# Designing a small binder for SsrA-binding protein

How does a small protein grip a surface that is both oily and charged? This site on bacterial SsrA-binding protein mixes valine, leucine and tyrosine with lysine, arginine and glutamate. A binder must cover the nonpolar patches while giving nearby charges suitable partners.

Target sequence: MAQKEIVSNRKALRNYEVIETLEAGIVLTGTEIKSLRDHGGNLGDAYVIVSKGEGWLLNASIAPYRFGNIYNHEERRKRKLLLHRYELRKLEGKIAQKGMTLIPLGMFLSRGYVKVRLGCCRGKKAYDKRRTIIEREKEREVAAAMKRRHH

Starting binder, a 73-residue miniprotein: MAELTEEEFDALTREEKKAAIQQYAADHPEEAGEMARMLDAGDFAGATDEDLKTIFIQIVGFVEDHEELLRQQ

A model of the two together, with the target as the first chain:
């Protein structure tokens, strides 16, 4: 599989628990694809909605292309996602659940076109983040004790 | 059904490019059906020829990847 990650949403991975992922296409202009290849983009504040049976990527930033002219794109315009109809129905059902949201996790260049990896996500609580840190510390302590006993 | 190459698409007039996208979307309603309606309604009236090519590539790429996944099942 010749996929290259061109945008990563590190903020999403820090702030959300990813329950399920799926791949979507996206409708882009020519200057947007050129800008993604040259400058990248920003998904940190982006989210996805499903409205009237269509998926939309909101608030994703693709900078104006430096060699663009009067036909350059709007940086944060909403963008239509390409999803199979059954995927849209599945997503509608999942986002109806309390605390679930659709977050773009990354953009990938595949065989000359751009794909978006979507995450069906639940927000992480501050308690859950702290617990992850404590569990990592505990694992290191157990591993150290095992080395002393078994080596 | 034969699909257009990039060279064949580039040779089309602007109106033929729009028609090709519209027909392709109509042929794949589960993946791209709303694109046909959007083109017909003029939602892409300001699109350049390059924009139309980009849109076509994105739609075709998505449809072909989905069909490939189905064949692997």
């Amino acid at each position: 599989m010749a996929q290259k990650e061109i945008v990563s949403n590190r903020k999403a991975l820090r702030n959300y628990e990813v329950i399920e992922t799926l791949e979507a296409g996206i409708v882009l202009t020519g200057t947007e694809i050129k800008s993604l290849r040259d400058h990248g983009g920003n998904l940190g504040d982006a989210y996805v909605i499903v409205s009237k049976g269509e998926g939309w990527l909101l608030n994703a930033s693709i900078a104006p292309y430096r060699f663009g002219n009067i036909y350059n794109h709007e940086e944060r315009r909403k963008r239509k996602l390409l999803l199979h109809r059954y995927e849209l129905r599945k997503l509608e059902g999942k986002i109806a659940q309390k605390g679930m949201t659709l977050i773009p996790l990354g953009m990938f260049l595949s065989r000359g076109y751009v794909k978006v990896r979507l995450g069906c996500c639940r927000g992480k609580k501050a308690y859950d983040k702290r617990r992850t840190i404590i569990e990592r510390e505990k694992e290191r302590e157990v591993a150290a004790a095992m080395k002393r006993r078994h080596h | 059904m034969a699909e257009l190459t990039e060279e064949e698409f580039d040779a089309l007039t602007r109106e033929e490019k729009k028609a090709a996208i519209q027909q392709y979307a109509a042929d794949h309603p589960e993946e791209a059906g709303e694109m046909a309606r959007m083109l017909d309604a003029g939602d892409f009236a300001g699109a350049t020829d390059e924009d139309l090519k980009t849109i076509f590539i994105q739609i075709v790429g998505f449809v072909e990847d989905h069909e490939e996944l189905l064949r692997q099942q």

All structures and binding outcomes here come from computation, not measurement. Each round alters the parent sequence, meaning the best design so far, and is compared with it.

## 1. Glu3Arg

Does reversing a charge matter when binder Glu3, in a loop, has no stable contact with the target?

Computed binding goes up, and Arg3 joins the parent sequence. It finds no steady partner either, and binder Ile55 loses touch with target Val27, so the contacts do not explain the gain.

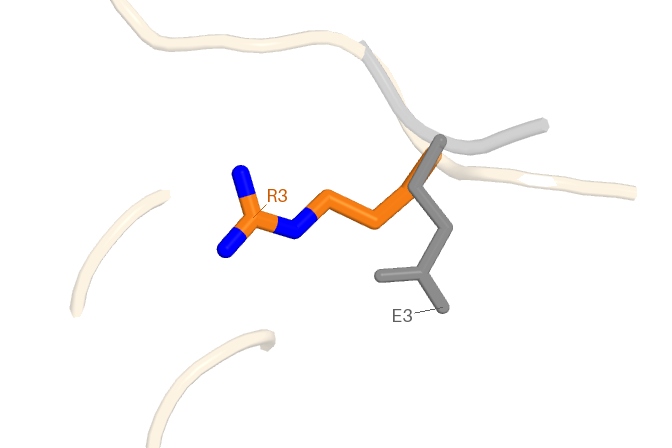
Glu3Arg, with the old side chain gray and the new one orange; target residues, blue in close-ups, are too distant to appear. Throughout, dashed lines are the polar contacts of just the one model drawn; the text goes by what most predictions agree on, which may be fewer bonds.

## 2. Glu34Ala

Binder Glu34, in helix 3, rests against target Glu54, another negative charge. What happens with alanine there?

Computed binding goes down, so Glu34 stays. The Ala34 backbone hydrogen-bonds to target Lys80, and binder Ile55 regains target Val27. Neither this nor the removal of a like charge accounts for the decline.

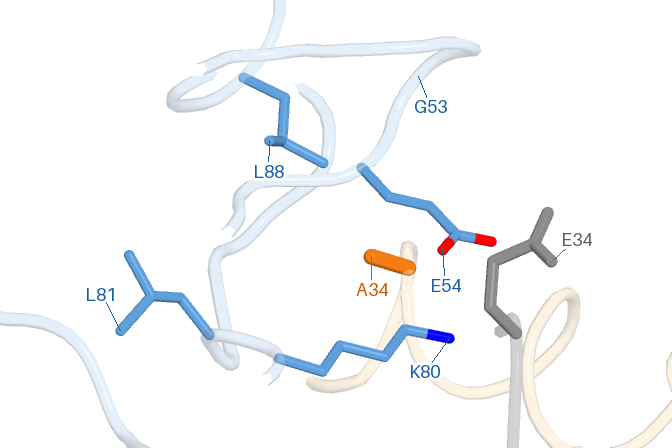
Glu34Ala with target Glu54 and Lys80.

## 3. Phe44Tyr and Ile59Asn

Binder Phe44 lies on target Val27 and Thr29, while binder Ile59 grazes target Leu82. Can both positions become more polar?

Computed binding falls sharply, and the pair is rejected. No reliable bound structure emerges. Polar groups may be costly to bury against these largely nonpolar partners, but either substitution could be responsible.

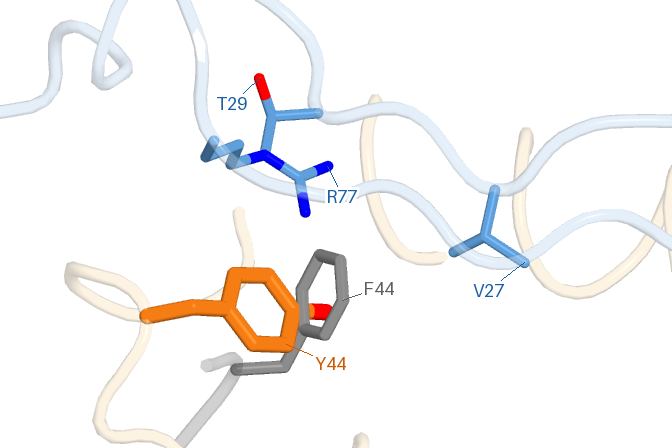
Phe44Tyr with target Val27, Thr29 and Arg77.

## 4. His66Lys

In helix 4, binder His66 leans on target His84 and Tyr86. How does lysine compare?

It raises computed binding and enters the parent sequence. Lys66 forms a salt bridge, a pairing of opposite charges, with target Glu87. Being longer and more dependably positive than histidine probably suits it to that partner.

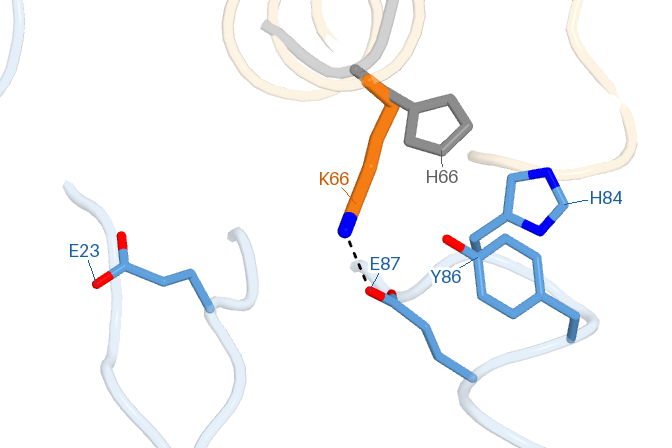
His66Lys with target His84, Tyr86 and Glu87.

## 5. Met38Gln

Can glutamine, similar in length, replace binder Met38 where it presses against target Lys80?

There is a large drop in computed binding, and Met38 remains. The variant's placement on the target is uncertain. Lysine has a hydrocarbon stem beneath its charged tip, and methionine may cover it better than a polar amide does.

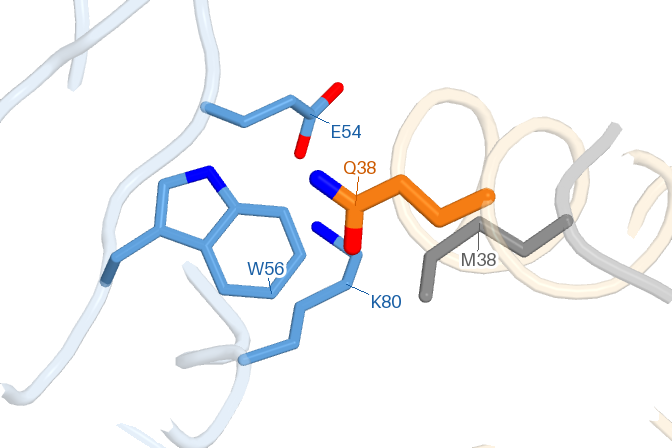
Met38Gln with target Glu54, Trp56 and Lys80.

## 6. Glu31Ser and Gly46Asn

Binder Glu31 touches target His84, whereas binder Gly46 has no lasting contact. What comes of changing both loop residues?

Computed binding rises, and both substitutions carry forward. Ser31 only brushes target Leu83 and His84, and Asn46 has no steady partner.

Elsewhere, salt bridges form from binder Arg37 to target Glu54 and from binder Asp65 to target Arg111. Binder Lys66 settles against target Glu87, while binder Gly61 loses a backbone hydrogen bond to target Tyr113. The benefit may be indirect, and neither substitution can be credited separately.

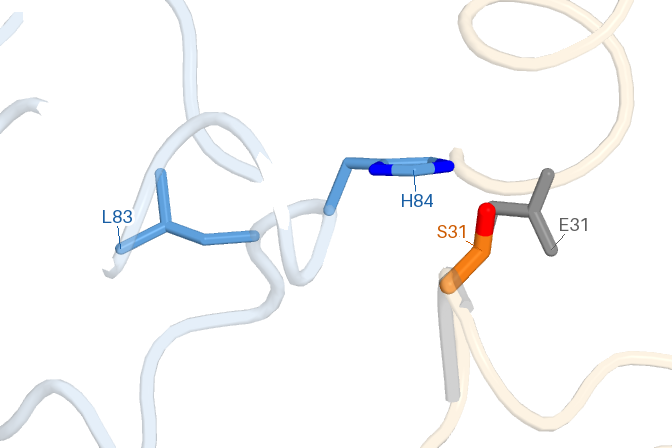
Glu31Ser with target Leu83 and His84.

## 7. Leu70Ala

Near the end of helix 4, binder Leu70 meets target His84. What does a shorter side chain do?

It lowers computed binding, so leucine is retained. Ala70 makes no stable contact, and binder Lys66 no longer nestles against target Glu87. Leucine's reach likely helps seat this end of the helix.

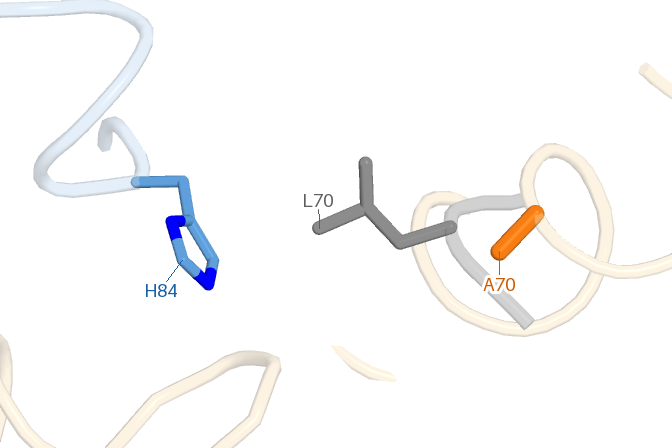
Leu70Ala with target His84.

## 8. Ser31Asp and Asp65Phe

Binder Ser31 skims target Leu83 and His84. Binder Asp65 pairs with target Arg111, and both touches and hydrogen-bonds to target Tyr113. How do aspartate at 31 and phenylalanine at 65 fare?

Computed binding plunges, and neither is kept. The prediction gives no trustworthy arrangement. Phenylalanine cannot supply Asp65's polar bonds, a plausible cause, though the new charge at 31 may also contribute.

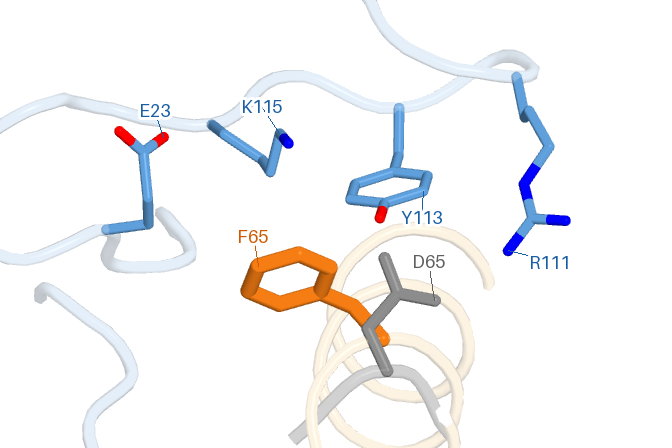
Asp65Phe with target Glu23, Arg111, Tyr113 and Lys115.

## 9. Leu39Val and Asp65Met

What if binder Leu39, which has no regular target contact, becomes valine, while methionine replaces Asp65 beside target Arg111 and Tyr113?

Computed binding goes far down, and the parent sequence stands. Val39 stays off the target, and Met65 lies against target Glu23 and Lys115. Binder Ser31, Ile57 and Lys66 gain contacts, but binder Glu30 stops resting on target His84 and Arg85, and binder Ile55 leaves target Val27. Losing Asp65's bonds may be the cause, though this pair cannot establish that.

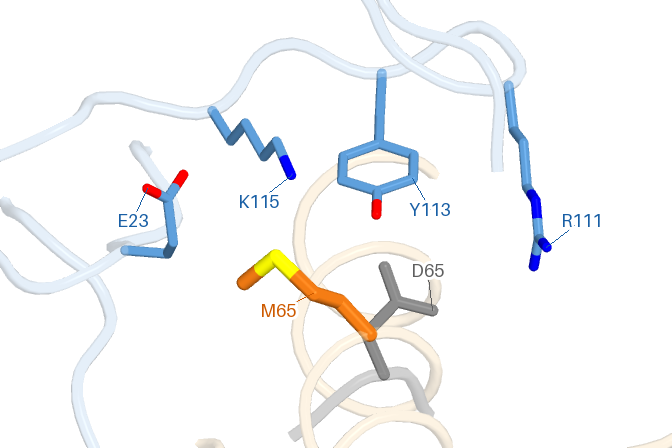
Asp65Met with target Glu23, Arg111, Tyr113 and Lys115.

## 10. Asp65Met

With Leu39 left in place, what does methionine do at binder Asp65, the partner of target Arg111 and Tyr113?

Again computed binding drops steeply, so Asp65 stays. Met65 touches only target Glu23, and the binder shifts, loosening contacts with target Arg85, Glu54 and Val27. This substitution suffices for a large loss, suggesting that aspartate's charge and hydrogen bonding hold the helix in position.

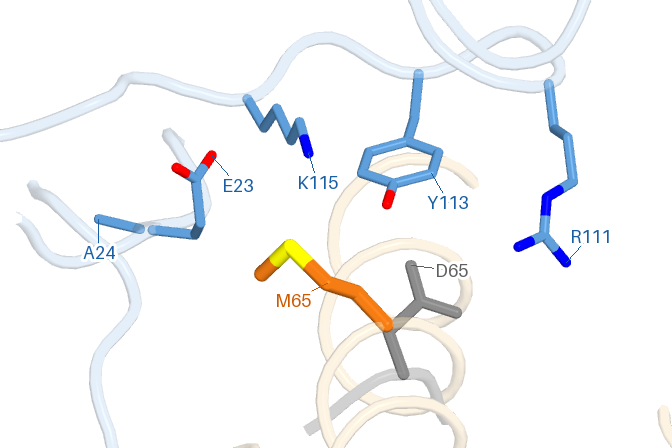
Asp65Met with target Glu23, Ala24, Arg111, Tyr113 and Lys115.

## 11. Glu34Ala

Binder Glu34 still sits against target Glu54. How does alanine behave in the present parent sequence?

Computed binding is essentially unchanged, and the substitution is not adopted. Ala34 also touches target Glu54. The contrast with round 2 suggests that a substitution's effect depends on the surrounding sequence.

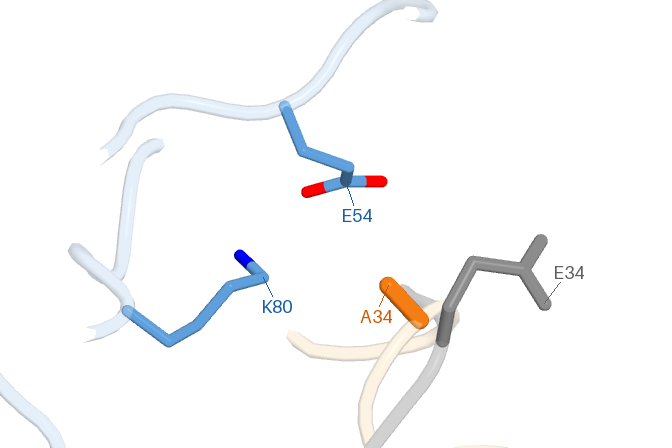
Glu34Ala with target Glu54 and Lys80.

## 12. Ile55Leu

Binder Ile55 contacts target Val27. Does it matter where its side chain branches?

Computed binding holds about level, and Ile55 stays. Leucine reaches the same valine, so either nonpolar shape seems to serve. Binder Ile57 gains contact with target Tyr113 and binder Lys66 hydrogen-bonds to the backbone of target Glu23, while binder Arg37 loses its salt bridge.

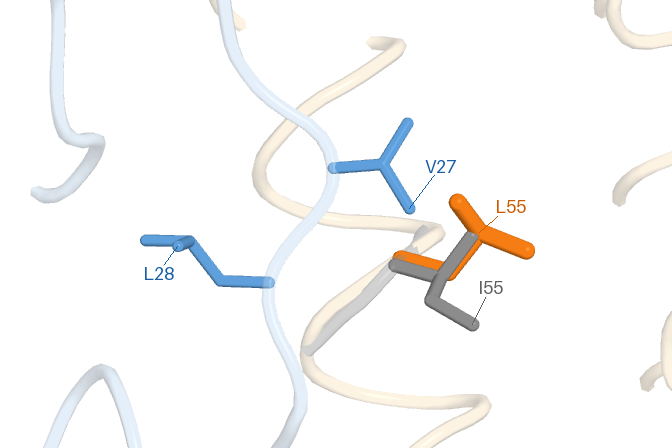
Ile55Leu with target Val27 and Leu28.

## 13. Met35Ile and Thr54Ala

Binder Met35 spans target Val27, Lys80 and Leu82, and binder Thr54 fits against target Leu28, Thr29, Gly30 and Ile33. What follows from shortening both?

Computed binding suffers a large fall, and both are set aside. The complex cannot be modelled with confidence. Alanine may leave a gap, or isoleucine may fit poorly; this round cannot distinguish the two.

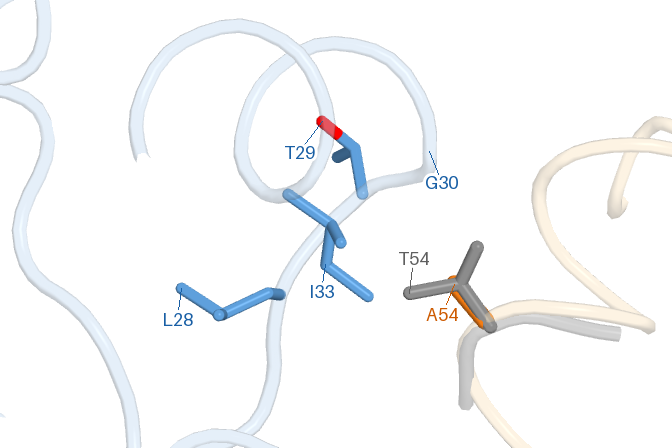
Thr54Ala with target Leu28, Thr29, Gly30 and Ile33.

## 14. Phe62Met

Binder Phe62 covers target Ala24, Gly25, Leu82 and Leu83. Is methionine, also nonpolar, an equivalent?

Computed binding goes down heavily, so the ring stays. No dependable binding position is found. Small alanine and glycine residues leave room for a broad, flat ring, which a flexible chain probably fills less well.

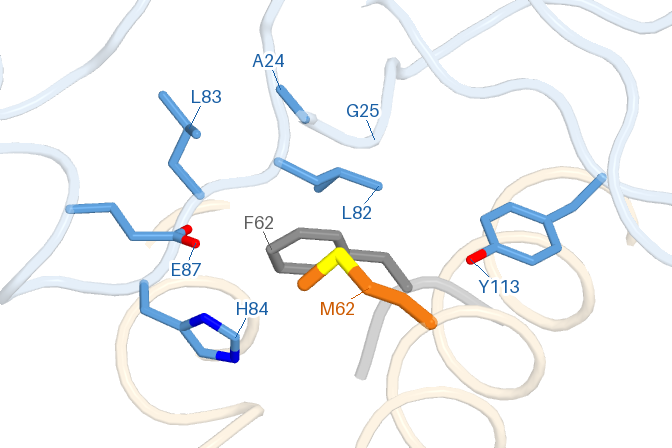
Phe62Met with target Ala24, Gly25, Leu82 and Leu83.

## 15. Gly61Pro and Phe62Met

Binder Gly61 lightly touches target Tyr113, next to Phe62 on its nonpolar patch. What does proline at 61 do alongside methionine at 62?

Computed binding ends up far below that of the parent sequence, which is retained. The binder's placement is again unresolved. Proline tends to disrupt helices, but Phe62Met already causes a large loss alone, so proline's share is unknown.

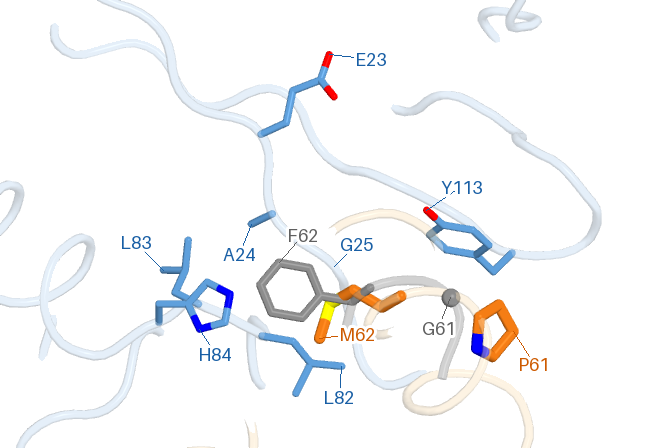
Gly61Pro and Phe62Met with target Ala24, Gly25, Leu82 and Tyr113.

## 16. Met35Ile

With Thr54 intact, what happens when isoleucine replaces binder Met35 against target Val27, Lys80 and Leu82?

Computed binding scarcely moves, and Met35 remains. Ile35 keeps only the contact with target Leu82, apparently enough. This points to Thr54Ala, or the combination, as the trouble in round 13.

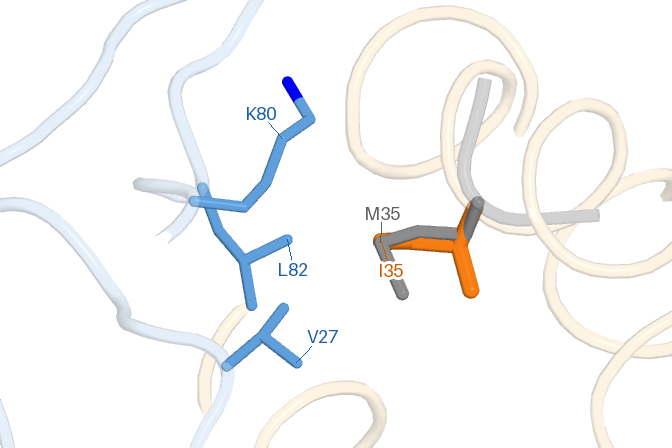
Met35Ile with target Val27, Lys80 and Leu82.

## What this target wants

The best design comes from round 6 and carries Glu3Arg, Glu31Ser, Gly46Asn and His66Lys. Its computed binding is far above the starting binder's, and its interface is confidently predicted.

Final binder: MARLTEEEFDALTREEKKAAIQQYAADHPESAGEMARMLDAGDFANATDEDLKTIFIQIVGFVEDKEELLRQQ

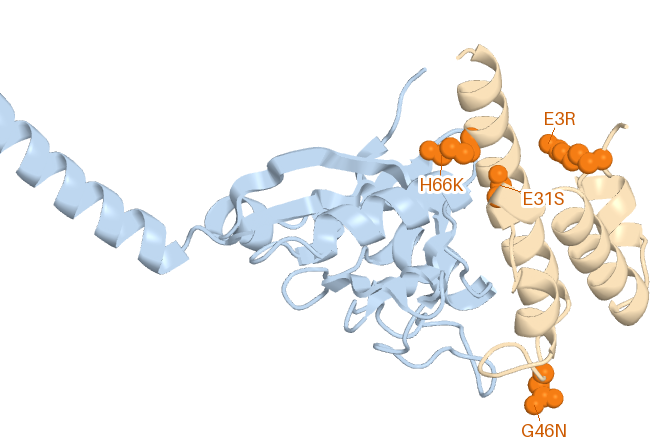
The final complex, with the target pale blue, the binder pale orange and side chains that differ from the start as orange spheres.

The predictions favor a closely fitted binder helix 4: an aromatic ring at 62 over target Ala24, Gly25, Leu82 and Leu83, aspartate at 65 for target Arg111 and Tyr113, lysine at 66 for target Glu87, and leucine at 70 on target His84. Methionine at binder position 38 is favored against target Lys80. Evidence for binder Thr54, Phe44 and Ile59 is weaker, since they change only in paired substitutions.

Binder Gln58 hydrogen-bonds to the backbone of target Ile26 and Val114, and binder Glu30, Asp43 and Glu50 pair with target Arg85, Arg77 and Lys34 respectively, though none is varied here. Binder positions 35 and 55 tolerate the similar nonpolar replacements tried.

The predictions argue against a nonpolar residue at binder position 65, a polar amide at 38, losing the ring at 62, or trimming 70 to alanine.